The target was ferrous iron transport protein A from Bacteroidota, a small protein involved in bacterial iron uptake. Its site consisted of a helix with nonpolar and acidic side chains, the loop after it, and neighboring strands. All structures and binding effects described here were computed, and none was measured.

Target sequence: MTTLDQLRPGDTRTITNLRSSDLTIKLLEMGLLPGKAVQFNFKAPLGCPISVQISGYSLSLRIDEARLIEVA

Starting minibinder, 81 residues: GEEEAIRAAREAAREIAAKHGLEIDAELPLDLGDDYVLFTVLKDKNGKVYRASLYFDKKTRIIRLRSPDEPLSEPYEVRVQ

This is the structural model for those sequences.
Amino acid sequence: MTTLDQLRPGDTRTITNLRSSDLTIKLLEMGLLPGKAVQFNFKAPLGCPISVQISGYSLSLRIDEARLIEVA
Amino acid sequence: GEEEAIRAAREAAREIAAKHGLEIDAELPLDLGDDYVLFTVLKDKNGKVYRASLYFDKKTRIIRLRSPDEPLSEPYEVRVQ
């Protein structure tokens, strides 16, 4: 099982699940839904934030947020 | 249990959708500890997307609506028998 923080620039995967957390609803509201394709843009030198492309726009995520997003 | 709670939340989502002339596009059930939550994506006839979360409080059995999208920010509260 792979989470979003484990990807590399240029990787494109499909979101399969979000792990339960007090942050999960926020991530869903941002458009990070199961079935959506996500492309990894970059991870900042300190490991955070992580930039991804989804549905025609970019999102910046903390590493603890990205770890909640399972992809395949 | 969870099946009953999600069924009730789904019925609430249908009521809210009907009230606002929206179609339910997707649903995602979640267990967030104190609540079962049904995260719901809705759309209008133009394809505009609205998001709603139906929180079923496990102790009180009250369903409450939360949404970042007008008009779904209005109060909603239903007690499940």

The binder met the site mainly through its strands. Its Leu28, Leu32, Phe39 and Val41 covered a nonpolar patch formed by target Ile25, Leu28, Leu33 and Pro34, while its Arg51 and Pro68 lay against target Glu29.

The first step changed binder valine 37 to phenylalanine and phenylalanine 39 to methionine. Val37 had grazed target Ile25, and Phe39 had covered target Leu28, Glu29 and Leu33. Predicted binding was essentially unchanged, so the starting design remained the current lead. Phe37 reached target Ile25 and Leu28, and Met39 kept the old partners, so moving the ring may have been an even trade.

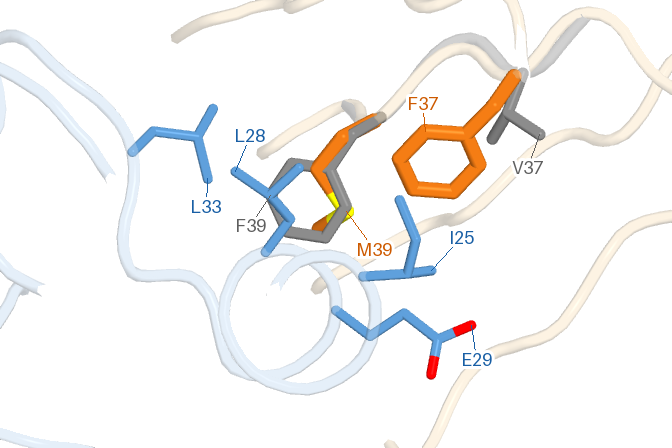
Valine 37 to phenylalanine and phenylalanine 39 to methionine, with old side chains gray, new ones orange, and target Ile25, Leu28, Glu29 and Leu33 blue. Here and below, any dashes link polar atoms that lie close in one sampled model; the text counts only contacts that most of the models share.

Step 2 changed binder arginine 51 to lysine. The arginine had rested on target Glu29 and hydrogen-bonded to its backbone. The variant ranked about level and was set aside. Lysine kept the packing without the bond, suggesting that the bond mattered little in this design.

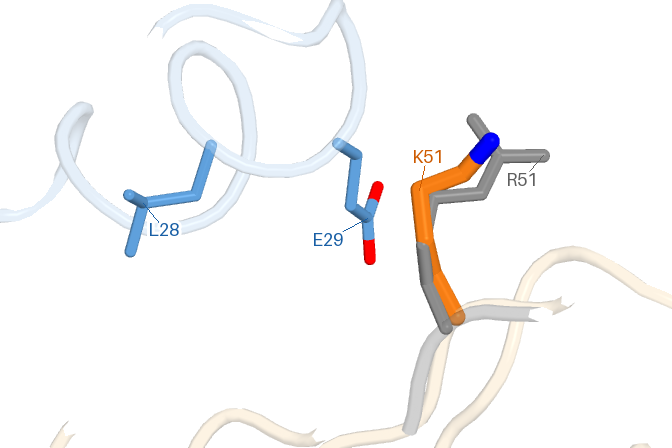
Arginine 51 to lysine, beside target Leu28 and Glu29.

Step 3 mutated aspartate 31 to glutamate and leucine 32 to phenylalanine in the binder's first strand. Asp31 had a backbone hydrogen bond to target Ser20, and Leu32 touched target Ser20 and Ile25. The prediction hardly moved, and the lead stayed. Phe32 lay on target Ile25 and Leu28, but neither position held Ser20, perhaps offsetting any gain.

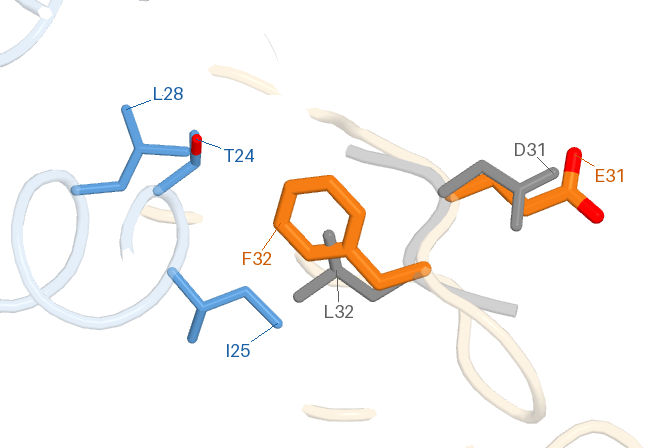
Aspartate 31 to glutamate and leucine 32 to phenylalanine, near target Thr24, Ile25 and Leu28.

Step 4 changed binder leucine 32 to serine and phenylalanine 39 to arginine, both of which had covered the target's nonpolar patch. The variant ranked far worse and could not be placed reliably. Putting a small polar group and a charge against this surface probably undid hydrophobic packing.

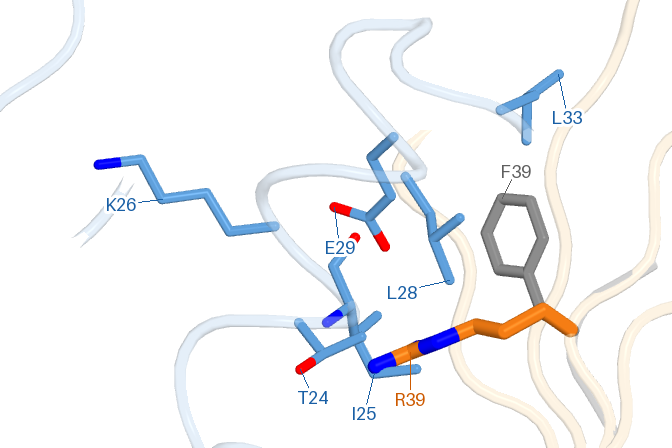
Phenylalanine 39 to arginine, overlaid on the earlier pose near target Ile25, Leu28, Glu29 and Leu33.

In step 5 the binder mutations were tyrosine 55 to glutamine and proline 68 to isoleucine. Tyr55 had brushed target Ile25, and Pro68, in a loop, had touched target Glu29. Predicted binding was greatly reduced, with no dependable pose. Losing either the aromatic ring or proline's rigidity could have been responsible.

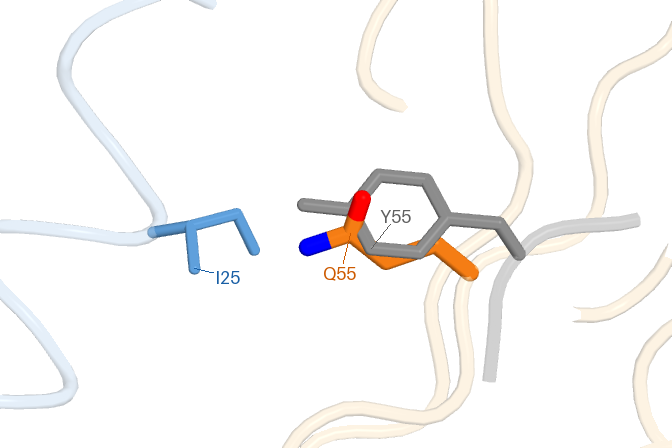
Tyrosine 55 to glutamine, beside target Ile25.

Step 6 changed glutamate 3 to arginine in the binder's helix and glycine 33 to lysine in a loop. Neither had steadily touched the target. The variant ranked about the same and was not kept. Contacts shifted around target Ser21 and Ile25, but both new side chains stayed off the interface, which probably explained the tie.

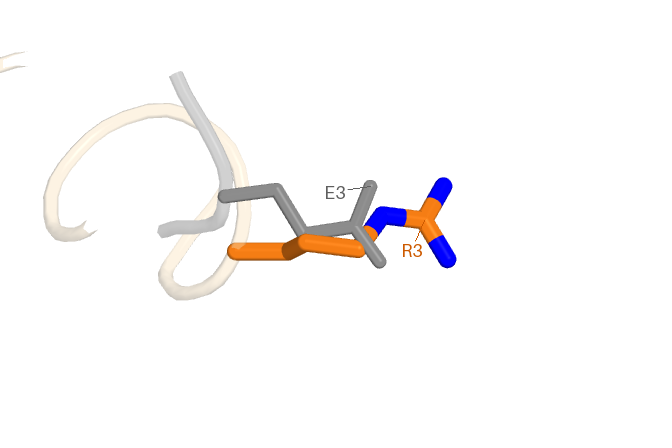
Glutamate 3 to arginine, with no target residue near enough to draw.

Step 7 mutated binder leucine 32 to tyrosine and valine 41 to isoleucine. Leu32 had touched target Ser20 and Ile25, and Val41 target Leu33. The pair came out ahead in the prediction and became the current lead. Tyr32 rested on Ile25, while the longer Ile41 reached target Gly31 as well as Leu33. Either may have improved the fit. In this lead, binder Arg51 lay against target Met30, Gly31 and Tyr57 and hydrogen-bonded to the Met30 backbone.

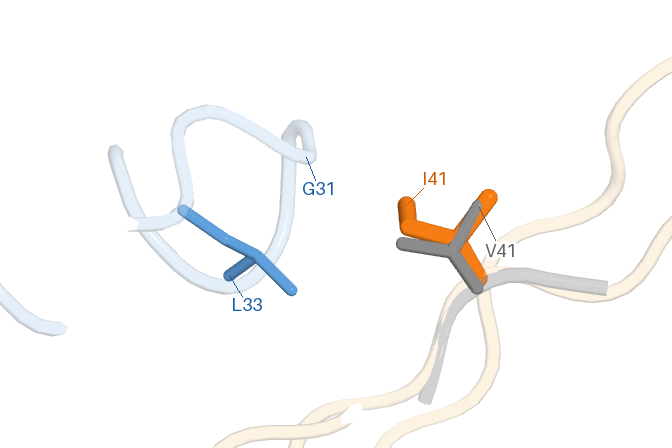
Valine 41 to isoleucine, beside target Gly31 and Leu33.

Step 8 changed arginine 51 to phenylalanine and tyrosine 55 to lysine in the binder's third strand. Arg51 had the contacts just described, and Tyr55 now hydrogen-bonded to target Glu29. The variant was predicted to bind far worse and had no reliable placement. Phenylalanine could not donate arginine's hydrogen bond, and lysine may have been a poor substitute for tyrosine.

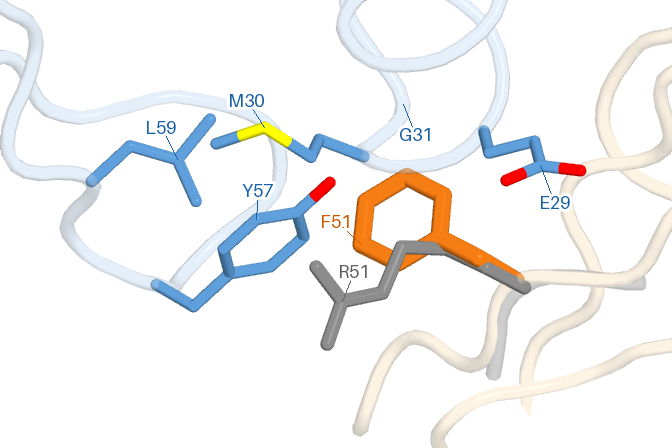
Arginine 51 to phenylalanine, overlaid on the earlier pose near target Met30, Gly31 and Tyr57.

Step 9 changed binder leucine 28 to isoleucine and leucine 30 to tyrosine. The former had lain on target Leu28 and Pro34, while the latter skimmed target Ile25 and Leu28. This design ranked worse. Ile28 met target Leu33 and Pro34, and Tyr30 pressed on target Ile25 and Leu28, so the contacts offered no clear explanation.

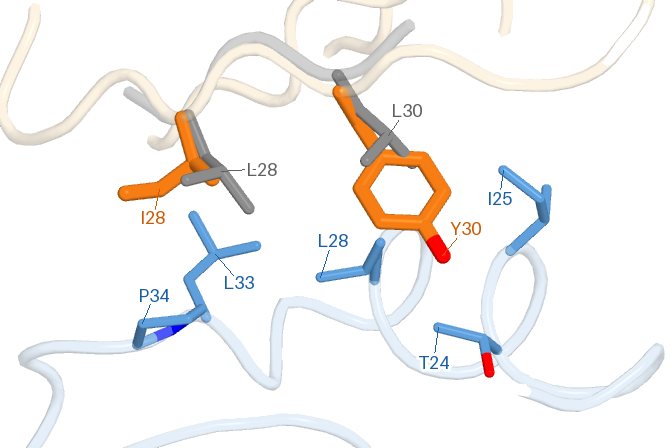
Leucine 28 to isoleucine and leucine 30 to tyrosine, near target Ile25, Leu28, Leu33 and Pro34.

Step 10 mutated binder serine 53 to arginine and arginine 66 to lysine. Ser53 had just reached target Glu29, with which Arg66 formed a salt bridge. The pair came out far behind in the prediction, without a trustworthy pose. Despite its complementary charge, arginine may have been too large for serine's place.

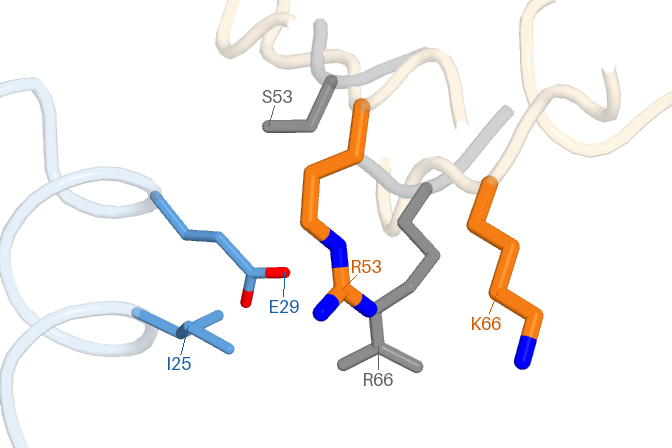
Serine 53 to arginine and arginine 66 to lysine, near target Ile25 and Glu29.

Step 11 changed binder aspartate 25 to asparagine and arginine 51 to valine. Asp25 had formed a salt bridge with target Lys36, and Arg51 had bonded to the target Met30 backbone. Predicted binding fell sharply, and the pose was uncertain. Asparagine lacked the charge and valine the reach, so two polar anchors were probably weakened together.

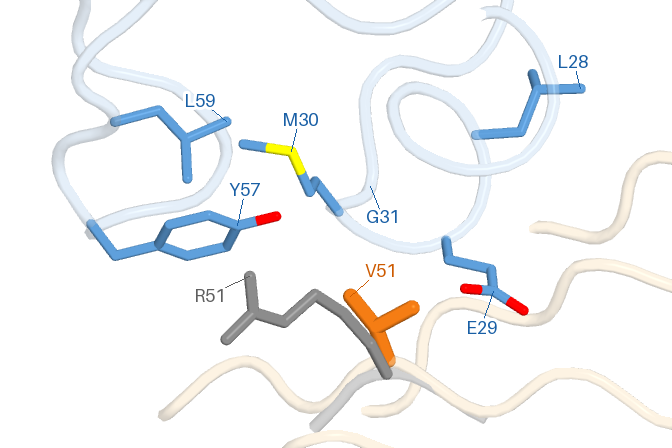
Arginine 51 to valine, overlaid on the earlier pose near target Met30, Gly31 and Tyr57.

Step 12 changed alanine 26 to leucine and leucine 30 to arginine in the binder's first strand. Ala26 had lightly touched target Leu33 and Lys36, and Leu30 target Ile25 and Leu28. The variant ranked far worse, with no settled placement. Crowding at position 26 or a charge beside the nonpolar patch were plausible causes.

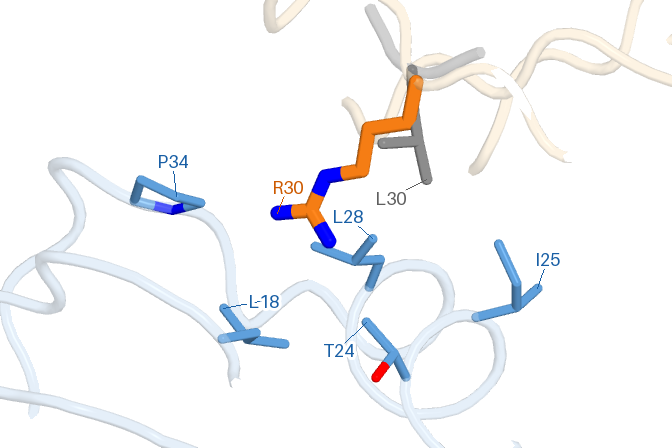
Leucine 30 to arginine, overlaid on the earlier pose near target Ile25, Leu28 and Pro34.

Step 13 mutated binder alanine 26 to serine and arginine 66 to lysine. Ala26 had grazed target Leu33 and Lys36, and Arg66 had paired with target Glu29. The design was predicted to bind better and became the current lead. Ser26 hydrogen-bonded to Lys36, while Lys66 kept the salt bridge and also packed against Glu29. Either could have helped. Lysine's acceptance here suggested that Arg53 had been the trouble in step 10.

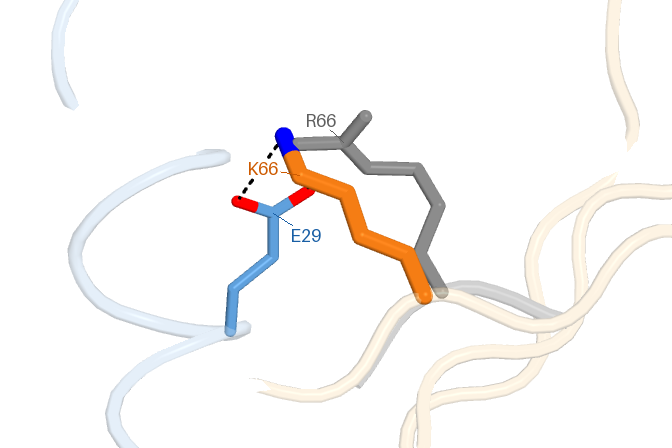
Arginine 66 to lysine, beside target Glu29.

Step 14 changed binder isoleucine 41 to valine and serine 53 to valine. Ile41 had rested on target Leu33, and Ser53 had brushed target Glu29. Predicted binding was much reduced, and no reliable pose emerged. Because earlier designs had tolerated Val41, a branched, nonpolar residue beside Glu29 seemed the likelier cause, though it was not tested alone.

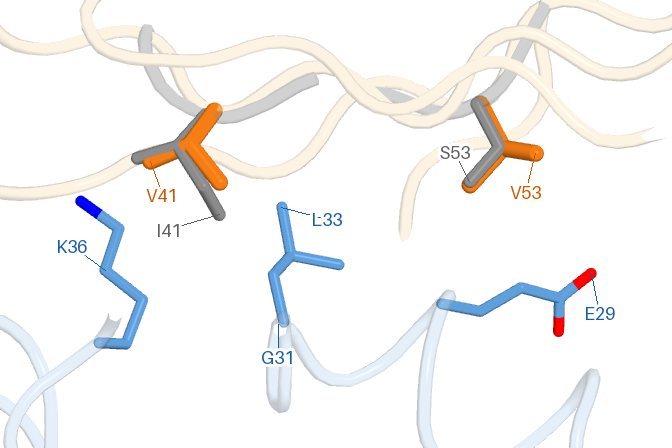
Isoleucine 41 to valine and serine 53 to valine, overlaid on the earlier pose near target Glu29, Gly31, Leu33 and Lys36.

Step 15 changed binder leucine 28 to tyrosine. In the current lead, this leucine packed only against target Leu28. The variant ranked better and took over as lead. Tyr28 kept that contact and extended to target Leu33 and Pro34. This single mutation accounted for the gain, probably because its broad ring spanned the target's helix and loop.

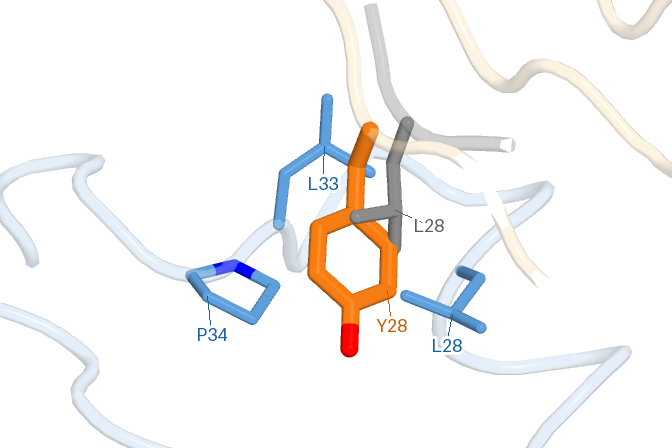
Leucine 28 to tyrosine, beside target Leu28, Leu33 and Pro34.

Step 16 mutated binder aspartate 25 to glutamine and serine 26 to asparagine. Both had engaged target Lys36, through a salt bridge and a hydrogen bond respectively. The variant came out far behind in the prediction, its placement unresolved. Removing the charge and lengthening both side chains may have disrupted that pairing.

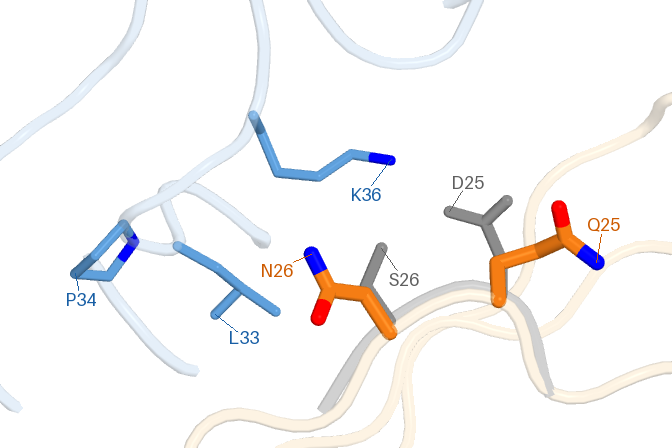
Aspartate 25 to glutamine and serine 26 to asparagine, overlaid on the earlier pose near target Leu33, Pro34 and Lys36.

Step 17 changed binder arginine 51 to lysine in the current lead, where arginine touched target Met30, Gly31 and Tyr57 and bonded to the Met30 backbone. The variant was predicted to bind far worse and lacked a dependable pose. The same mutation had been neutral in step 2. Arginine's flat guanidinium group had apparently become important in its new surroundings, a reminder that tolerance of a mutation can depend on the rest of the design.

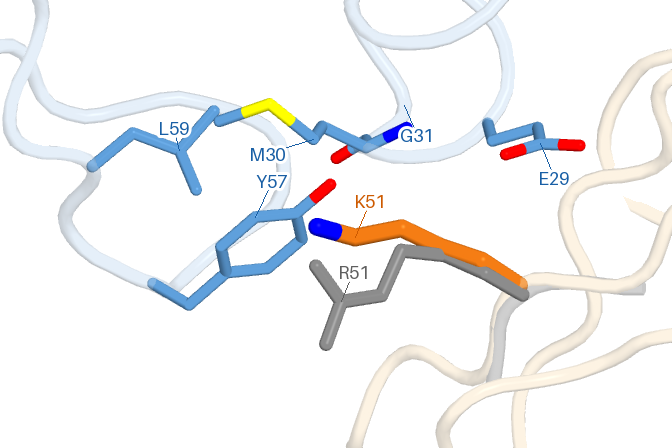
Arginine 51 to lysine, overlaid on the earlier pose near target Met30, Gly31 and Tyr57.

The best design came from step 15. It carried Ser26, Tyr28, Tyr32, Ile41 and Lys66, ranked far better than the start, and had a confidently predicted interface.

Final sequence: GEEEAIRAAREAAREIAAKHGLEIDSEYPLDYGDDYVLFTILKDKNGKVYRASLYFDKKTRIIRLKSPDEPLSEPYEVRVQ

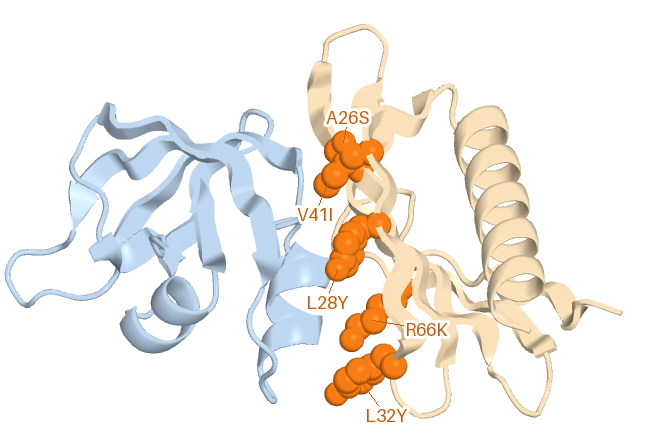
The final complex, with the target pale blue, the binder pale orange, and side chains that differ from the start as orange spheres.

Overall, the predictions favored a nonpolar center flanked by polar anchors. Aromatic residues at binder positions 28, 32 and 39, with isoleucine at 41, covered target Ile25, Leu28, Leu33 and Pro34, and binder Val49 lay on target Ser55 and Tyr57. Target Lys36 was suited by an acid at binder position 25 and a small hydroxyl at 26, and target Glu29 by binder Tyr55 and Lys66. In the final interface, binder position 51 needed arginine against the target's Met30 backbone. Although these warnings came from paired mutations, the predictions disfavored charges at binder positions 30 and 39, larger residues at 26 and 53, and loss of the acid at 25 or the tyrosine at 55.